Engineer: We have a nanobody of 112 residues and a target, the region 2 domain of an RNA polymerase sigma-70 factor from Sphingobacteriia. Numbering is sequential along each chain, not an antibody scheme.
Target sequence: MKEFEKYTDGEVIQKVVKGETKLFEIIIRRYNPFLYKIGRSYNYKHEDTQDLMQDTFIDVFIGLPKFENRSTLKTWIIKIMLNNCYKMQQKWSAKV
Starting nanobody: EVQLVESGGGLVQAGGSLRLSCVASGITVEDHVLAWYRQPPGNERDWVATIIDDDLLYADSVKGRFTVSRDNAKNTLYLQMNSLEPEDTATYYCWDFNAYIWGQGTLVTVSS

Structure prediction before any mutation:
């Protein structure tokens, strides 16, 4: 709890990009509840929502060195999650 | 602090058009991810359209008929609805993914 409050998103980004990659867990803990709610707002099941969240955090981790701070980290992560939700919805529509 | 106020709903004949507005306060629409949802009578709230940067995303059921846009100077999100069908009847909501806030909704009724 207090360790989460110790670092801003900006501080965590800097440390993770410089090699303290275990600190990425802070980002996961901060944004899990938001991402879960996003997946549920698309009426995805619990398991599919969890898969989308995992994919989203992988994408965020990979993209973090290129994050340009044009938006907040929260906004950027939300955009990635929404794109993943949309892609899954398109796959389902193509099957029907 | 954060408020989303939808307007523009009403009764319209099938084939008609309406434009919905979502005026935001307490946030800047260009800095947040906003979306349109709708809730048909007796049904769940369904996603309709989202604007992400320059990308416009639509549910398949409204693609080609609805257009989402925003006016940053007016801090407003729009939904232009054309070729309306009775199944488009719903309460339409503006949603802010960042603030986790819904608007009050505006009712659209499409009669045959």
């Amino acid at each position: 709890m207090k360790e989460f409050e110790k670092y801003t998103d900006g501080e965590v980004i800097q440390k993770v990009v410089k090699g303290e990659t275990k600190l990425f867990e802070i980002i996961i803990r901060r944004y899990n509840p938001f991402l879960y709610k996003i997946g549920r707002s698309y009426n995805y099941k619990h398991e599919d929502t969890q898969d989308l969240m995992q994919d989203t955090f992988i994408d965020v981790f990979i993209g973090l060195p290129k994050f340009e701070n044009r938006s907040t980290l929260k906004t950027w992560i939300i955009k990635i999650m929404l794109n993943n939700c949309y892609k899954m919805q398109q796959k389902w529509s193509a099957k029907v | 602090e954060v408020q989303l106020v939808e307007s523009g709903g009403g009764l319209v004949q099938a084939g008609g058009s309406l434009r919905l507005s979502c005026v935001a306060s307490g946030i800047t629409v260009e800095d947040h991810v906003l979306a349109w949802y709708r809730q048909p009578p007796g049904n769940e709230r369904d996603w309709v359209a989202t604007i992400i940067d320059d990308d416009l995303l639509y549910a398949d059921s409204v693609k080609g008929r609805f257009t989402v846009s925003r006016d940053n100077a007016k801090n407003t999100l729009y939904l232009q609805m054309n070729s309306l069908e009775p199944e488009d009847t719903a309460t339409y909501y503006c949603w802010d993914f960042n603030a986790y806030i819904w608007g009050q909704g505006t009712l659209v009724t499409v009669s045959s």
How does the starting design sit?

Analyst: In the model, it lies across the target's helices. Binder V33 (CDR1), I52 (CDR2) and F97 (CDR3) cover a greasy patch made of target I38, I78 and L82, along with the side chain of K79. Binder D53 forms a salt bridge with target K79. N98 in CDR3 hydrogen-bonds to target K74 through its backbone and also to T75, while Y100 rests on target K37. From the framework, W47 reaches target Y42, Y86 and Q89. Structures and binding outcomes alike are computed, the outcomes from how well a structure prediction model rates each interface; nothing here is measured.

Engineer: Start in CDR2 with D53E. Is binding better after this edit, or not?

Analyst: Not better; the prediction is worse, so the starting design remains the running best. D53 contacts target K79 and pairs with its charge. Glutamate keeps the negative charge, but the model gives no reliable placement for it. The extra length may suit this spot poorly.

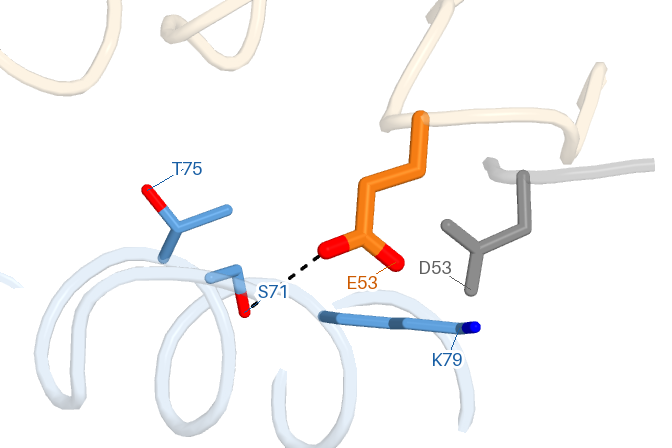
D53E, with the old side chain in gray, the new one in orange and target residues S71, T75 and K79 in blue. These views use one predicted model apiece and draw its polar contacts as dashes; the text goes by what most predictions agree on, which may be fewer bonds.

Engineer: Same position, D53S. True or false: it boosts the binder's affinity for the target?

Analyst: False; predicted affinity goes down, and the running best is unchanged. Serine has no charge to offer target K79, which probably costs the salt bridge, though the mutant's own contacts can't be read with confidence.

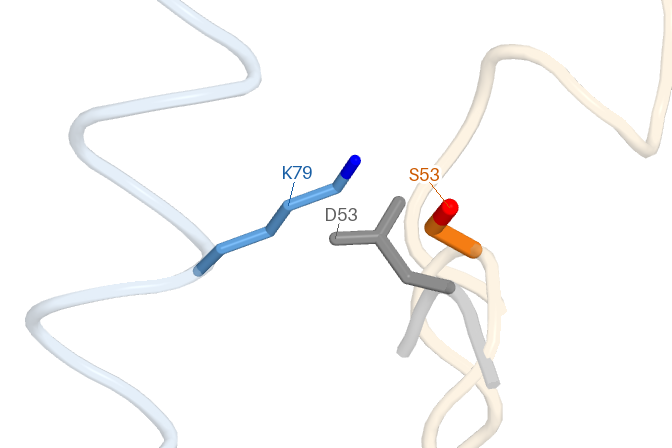
D53S laid onto the earlier design's pose, with target K79.

Engineer: Over to CDR3 and F97L. How does this mutant rank against the running best?

Analyst: Below it, by prediction, so F97 stays. That phenylalanine packs against target I38, I78 and L82. Leucine is also greasy, but it is smaller and lacks the aromatic ring, so it plausibly fills the patch less well. Its modelled pose is too uncertain to confirm that.

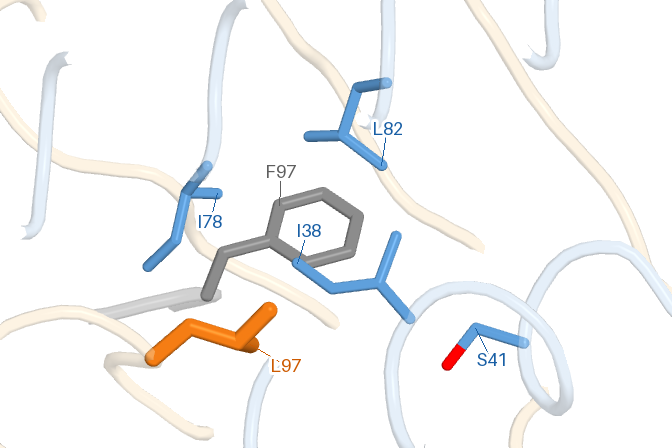
F97L, with target residues I38, S41, I78 and L82.

Engineer: In CDR1, take V33Q. How does it fare against the running best?

Analyst: It is predicted to fare worse, and V33 is kept. Valine sits on target I78, K79 and L82. Glutamine puts a polar group into this largely greasy contact, a likely penalty, although the model doesn't settle on a trustworthy arrangement for it.

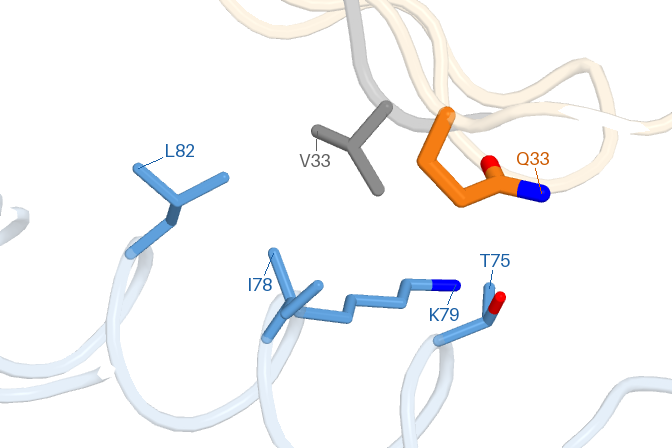
V33Q, with target residues T75, I78, K79 and L82.

Engineer: T50D, in CDR2. What is the expected binding outcome relative to the running best?

Analyst: Likely impaired, on the computed ranking; T50 stays. The threonine makes only slight contact with target Y42 and L82. Aspartate brings a negative charge close to those mostly nonpolar side chains, which may be unfavorable. No dependable contacts are available for the new residue.

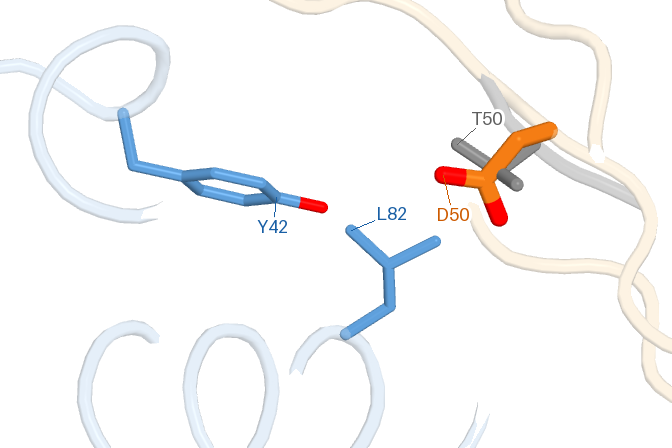
T50D laid onto the earlier design's pose, with target residues Y42 and L82.

Engineer: Back to CDR3 for Y100N. Is binding better after it, or not?

Analyst: Not; it's predicted to be worse, and the running best keeps Y100. The tyrosine packs against target K37. Asparagine is smaller and more polar, so it probably gives up much of that contact, but its position is modelled without confidence.

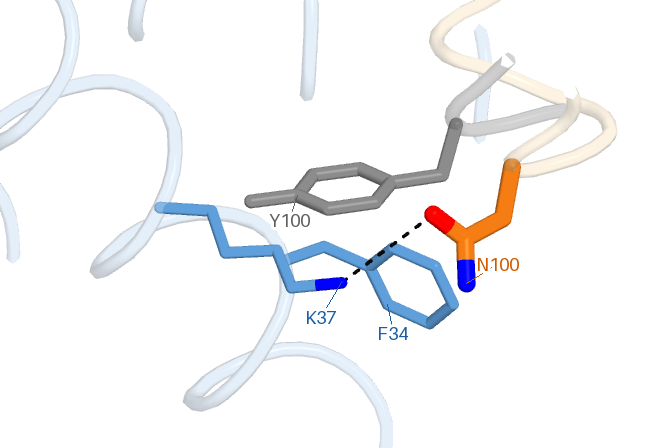
Y100N, with target residues F34 and K37.

Engineer: One more at 53: D53N. True or false, the edit raises affinity?

Analyst: False; the prediction has affinity falling, so D53 remains. Asparagine is close to aspartate in size but neutral, so it can't form the salt bridge with target K79. Missing charge is a reasonable explanation here and for D53S, but not for D53E. The mutant's interface itself is unclear.

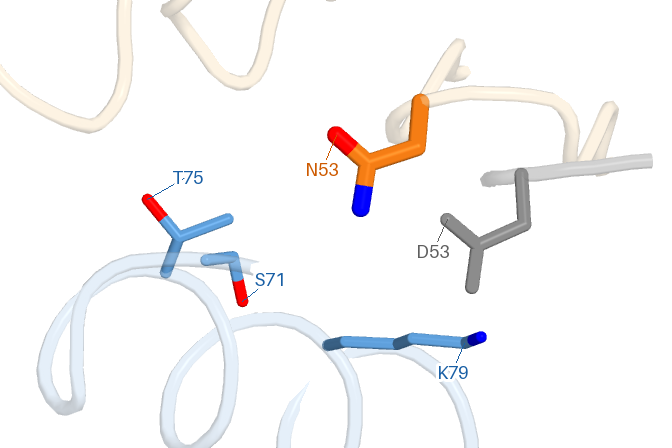
D53N, with target residues S71, T75 and K79.

Engineer: Next, N98L in CDR3. Where does it rank against the running best?

Analyst: Below, in the predicted ranking; N98 is retained. The asparagine's backbone hydrogen-bonds to target K74, and the residue also hydrogen-bonds to T75. A leucine side chain can't hydrogen-bond, so the link to T75 is probably at risk. The model offers no firm view of what replaces it.

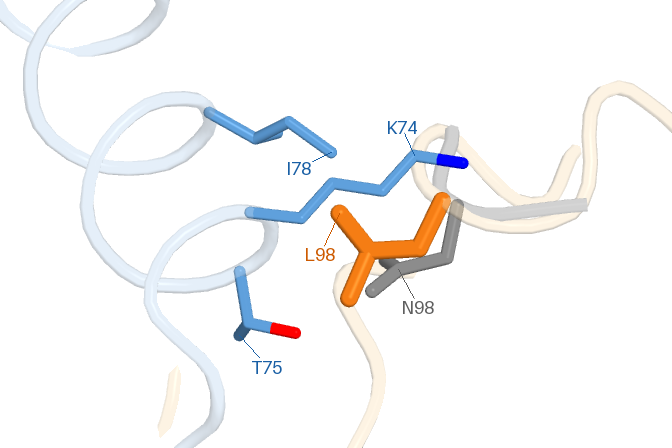
N98L laid onto the earlier design's pose, with target residues K74, T75 and I78.

Engineer: And I52Y in CDR2? Describe briefly how it compares.

Analyst: It is expected to do worse, and I52 stays in the running best. Isoleucine packs on target K79 and L82. Tyrosine is much bulkier and carries a hydroxyl, so it may not fit the same space; its predicted placement is too shaky to say more.

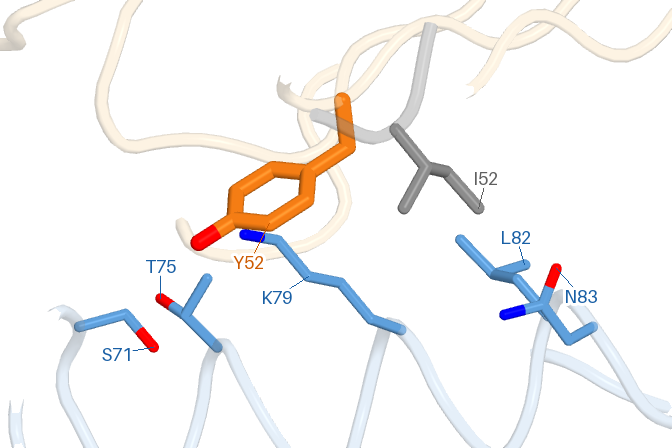
I52Y laid onto the earlier design's pose, with target residues S71, T75, K79, L82 and N83.

Engineer: Return to 98 with N98S. What is the expected outcome?

Analyst: Likely impaired relative to the running best, according to the prediction, so N98 stays. Serine can still hydrogen-bond, but it is shorter than asparagine and may not reach target T75 as well. That remains a guess, since the new contacts aren't resolved reliably.

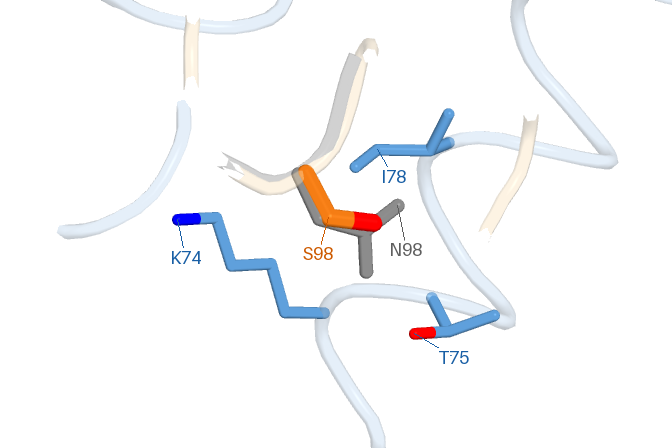
N98S laid onto the earlier design's pose, with target residues K74, T75 and I78.

Engineer: What about a large side chain there, N98Y? Better binding, or not?

Analyst: Not better; worse, as modelled, and the edit is dropped. Tyrosine has a polar hydroxyl but is far larger than asparagine, and that bulk may disturb the hydrogen bonds to target K74 and T75. The pose is not secure enough to show whether it does.

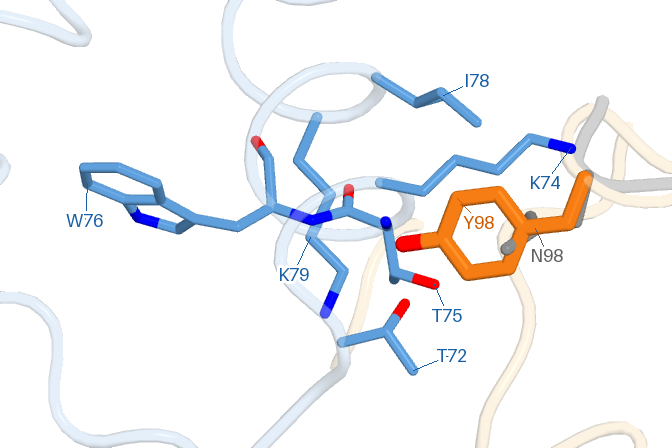
N98Y laid onto the earlier design's pose, with target residues T72, K74, T75, W76, I78 and K79.

Engineer: F97Y keeps the ring at 97. True or false: affinity goes up?

Analyst: False; computed affinity goes down, and F97 holds its place. Tyrosine preserves the aromatic ring but adds a hydroxyl, which probably sits badly against greasy target I38, I78 and L82. The model leaves its actual contacts in doubt.

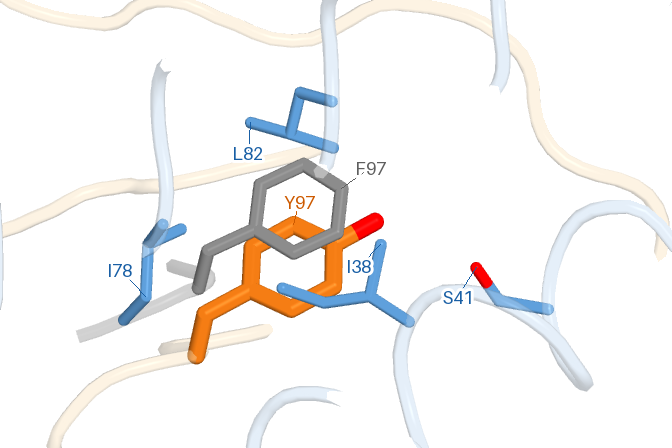
F97Y, with target residues I38, S41, I78 and L82.

Engineer: Y58H, in CDR2. How should it be ranked against the running best?

Analyst: Above it, by prediction, so H58 is carried forward. The contacts don't explain why: Y58 only grazes target Y86, and so does the histidine.

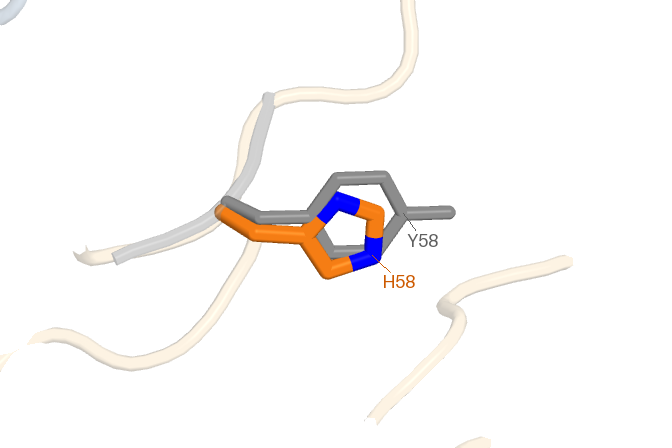
Y58H, with no target residue close enough to be drawn.

Engineer: With H58 in place, try its neighbor, L57Q. How does that mutant fare?

Analyst: Much better, on the prediction, and Q57 joins the running best. L57 packs on target Y86. Glutamine keeps that packing and adds a hydrogen bond to target N83, a polar partner leucine can't use, which likely helps. Elsewhere, binder N98 loses its packing on target I78, evidently without cancelling the predicted gain.

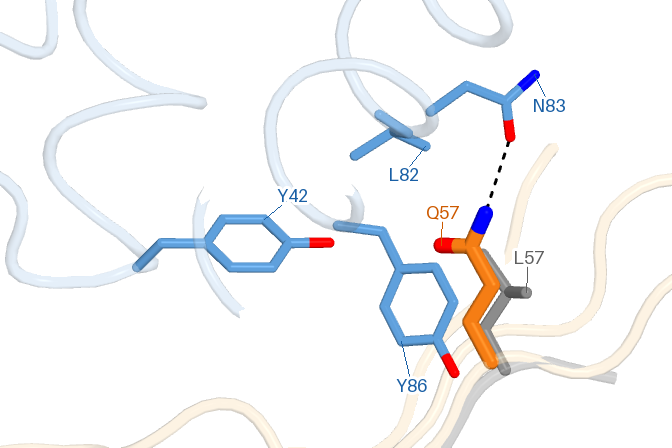
L57Q, with target residues Y42, L82, N83 and Y86.

Engineer: On that background, N98D. What binding outcome do you expect?

Analyst: Likely comparable to the running best, by the model's ranking, so the edit isn't carried forward. Aspartate is about the size of asparagine and keeps both hydrogen bonds, the backbone one to target K74 and the one to T75, while also packing on T75. The preserved contacts fit a level result.

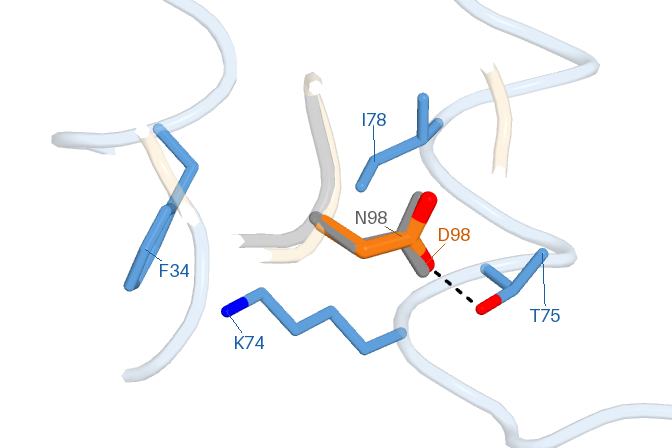
N98D, with target residues F34, K74, T75 and I78.

Engineer: Position 100 again, now Y100L. Is binding better after the edit, or not?

Analyst: Better, yes, in the prediction, and L100 is carried forward. Y100 packs on target K37; leucine does too, and also reaches F34. Greasy contact with that phenylalanine probably helps. The modelled interface shifts elsewhere as well: the backbone of binder R45 hydrogen-bonds to target N43, and N98 regains its packing on I78.

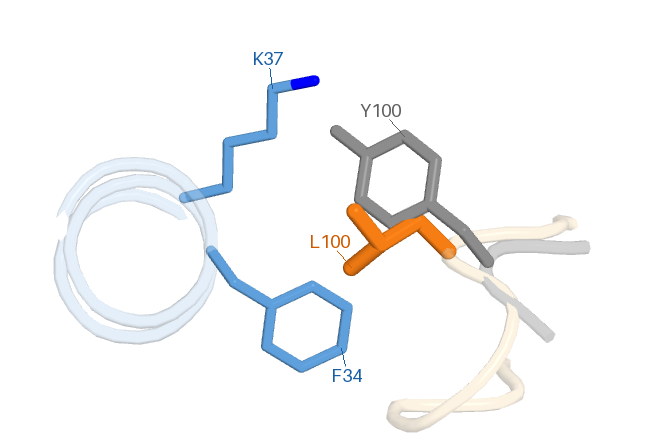
Y100L, with target residues F34 and K37.

Engineer: Now N98K on top of that. True or false: it boosts affinity?

Analyst: False; predicted affinity drops sharply, and N98 stays. Lysine keeps the hydrogen bond to target T75 and the packing on I78, but loses the backbone hydrogen bond to K74 and packs on that residue instead. Two positive charges side by side probably repel. Binder V33 and F97 also lose their contact with target I78.

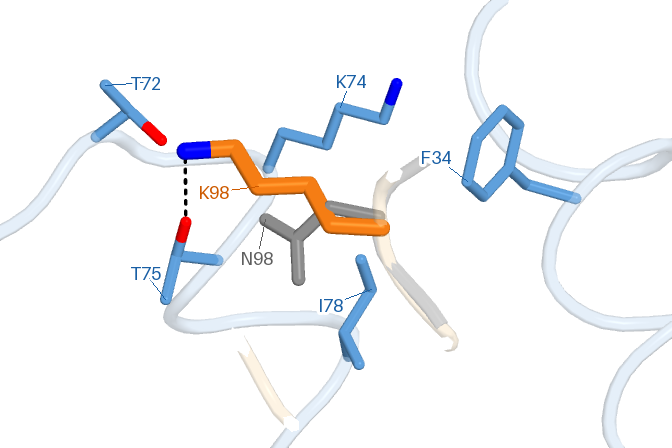
N98K, with target residues F34, T72, K74, T75 and I78.

Engineer: So which design comes out on top?

Analyst: The starting nanobody with Y58H/L57Q/Y100L, predicted to bind far better than the original.
Best design: EVQLVESGGGLVQAGGSLRLSCVASGITVEDHVLAWYRQPPGNERDWVATIIDDDLQHADSVKGRFTVSRDNAKNTLYLQMNSLEPEDTATYYCWDFNALIWGQGTLVTVSS

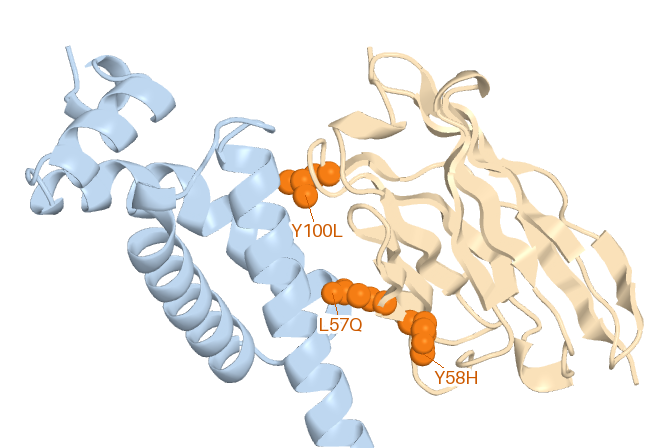
The whole complex, with the target in pale blue, the binder in pale orange and the side chains changed from the start as orange spheres.

Engineer: What does this target want from a binder?

Analyst: The predictions favor a greasy center with polar contacts around it. At 97, they favor phenylalanine over both leucine and tyrosine, against target I38, I78 and L82. V33 and I52 support that patch; glutamine at 33 and tyrosine at 52 are the only replacements tried, and both score worse. At 50, avoid aspartate.

Opposite target K79, position 53 favors aspartate specifically: neutral serine and asparagine fall short, and so does the longer glutamate. At 98, asparagine or aspartate keeps the hydrogen bonds to target K74 and T75. Leucine, serine and tyrosine do worse there, and lysine, which adds positive charge beside K74, does much worse.

Position 57 favors glutamine, which can pack on target Y86 and hydrogen-bond to N83. Position 100 favors leucine, against target F34 and K37, over tyrosine, with asparagine a poor choice. Histidine at 58 is favored too, but for no visible reason, so it's the least transferable lesson. Framework residues such as W47 and D60 also touch the target, but no edit tests them. Whether any of these designs really binds is still unknown.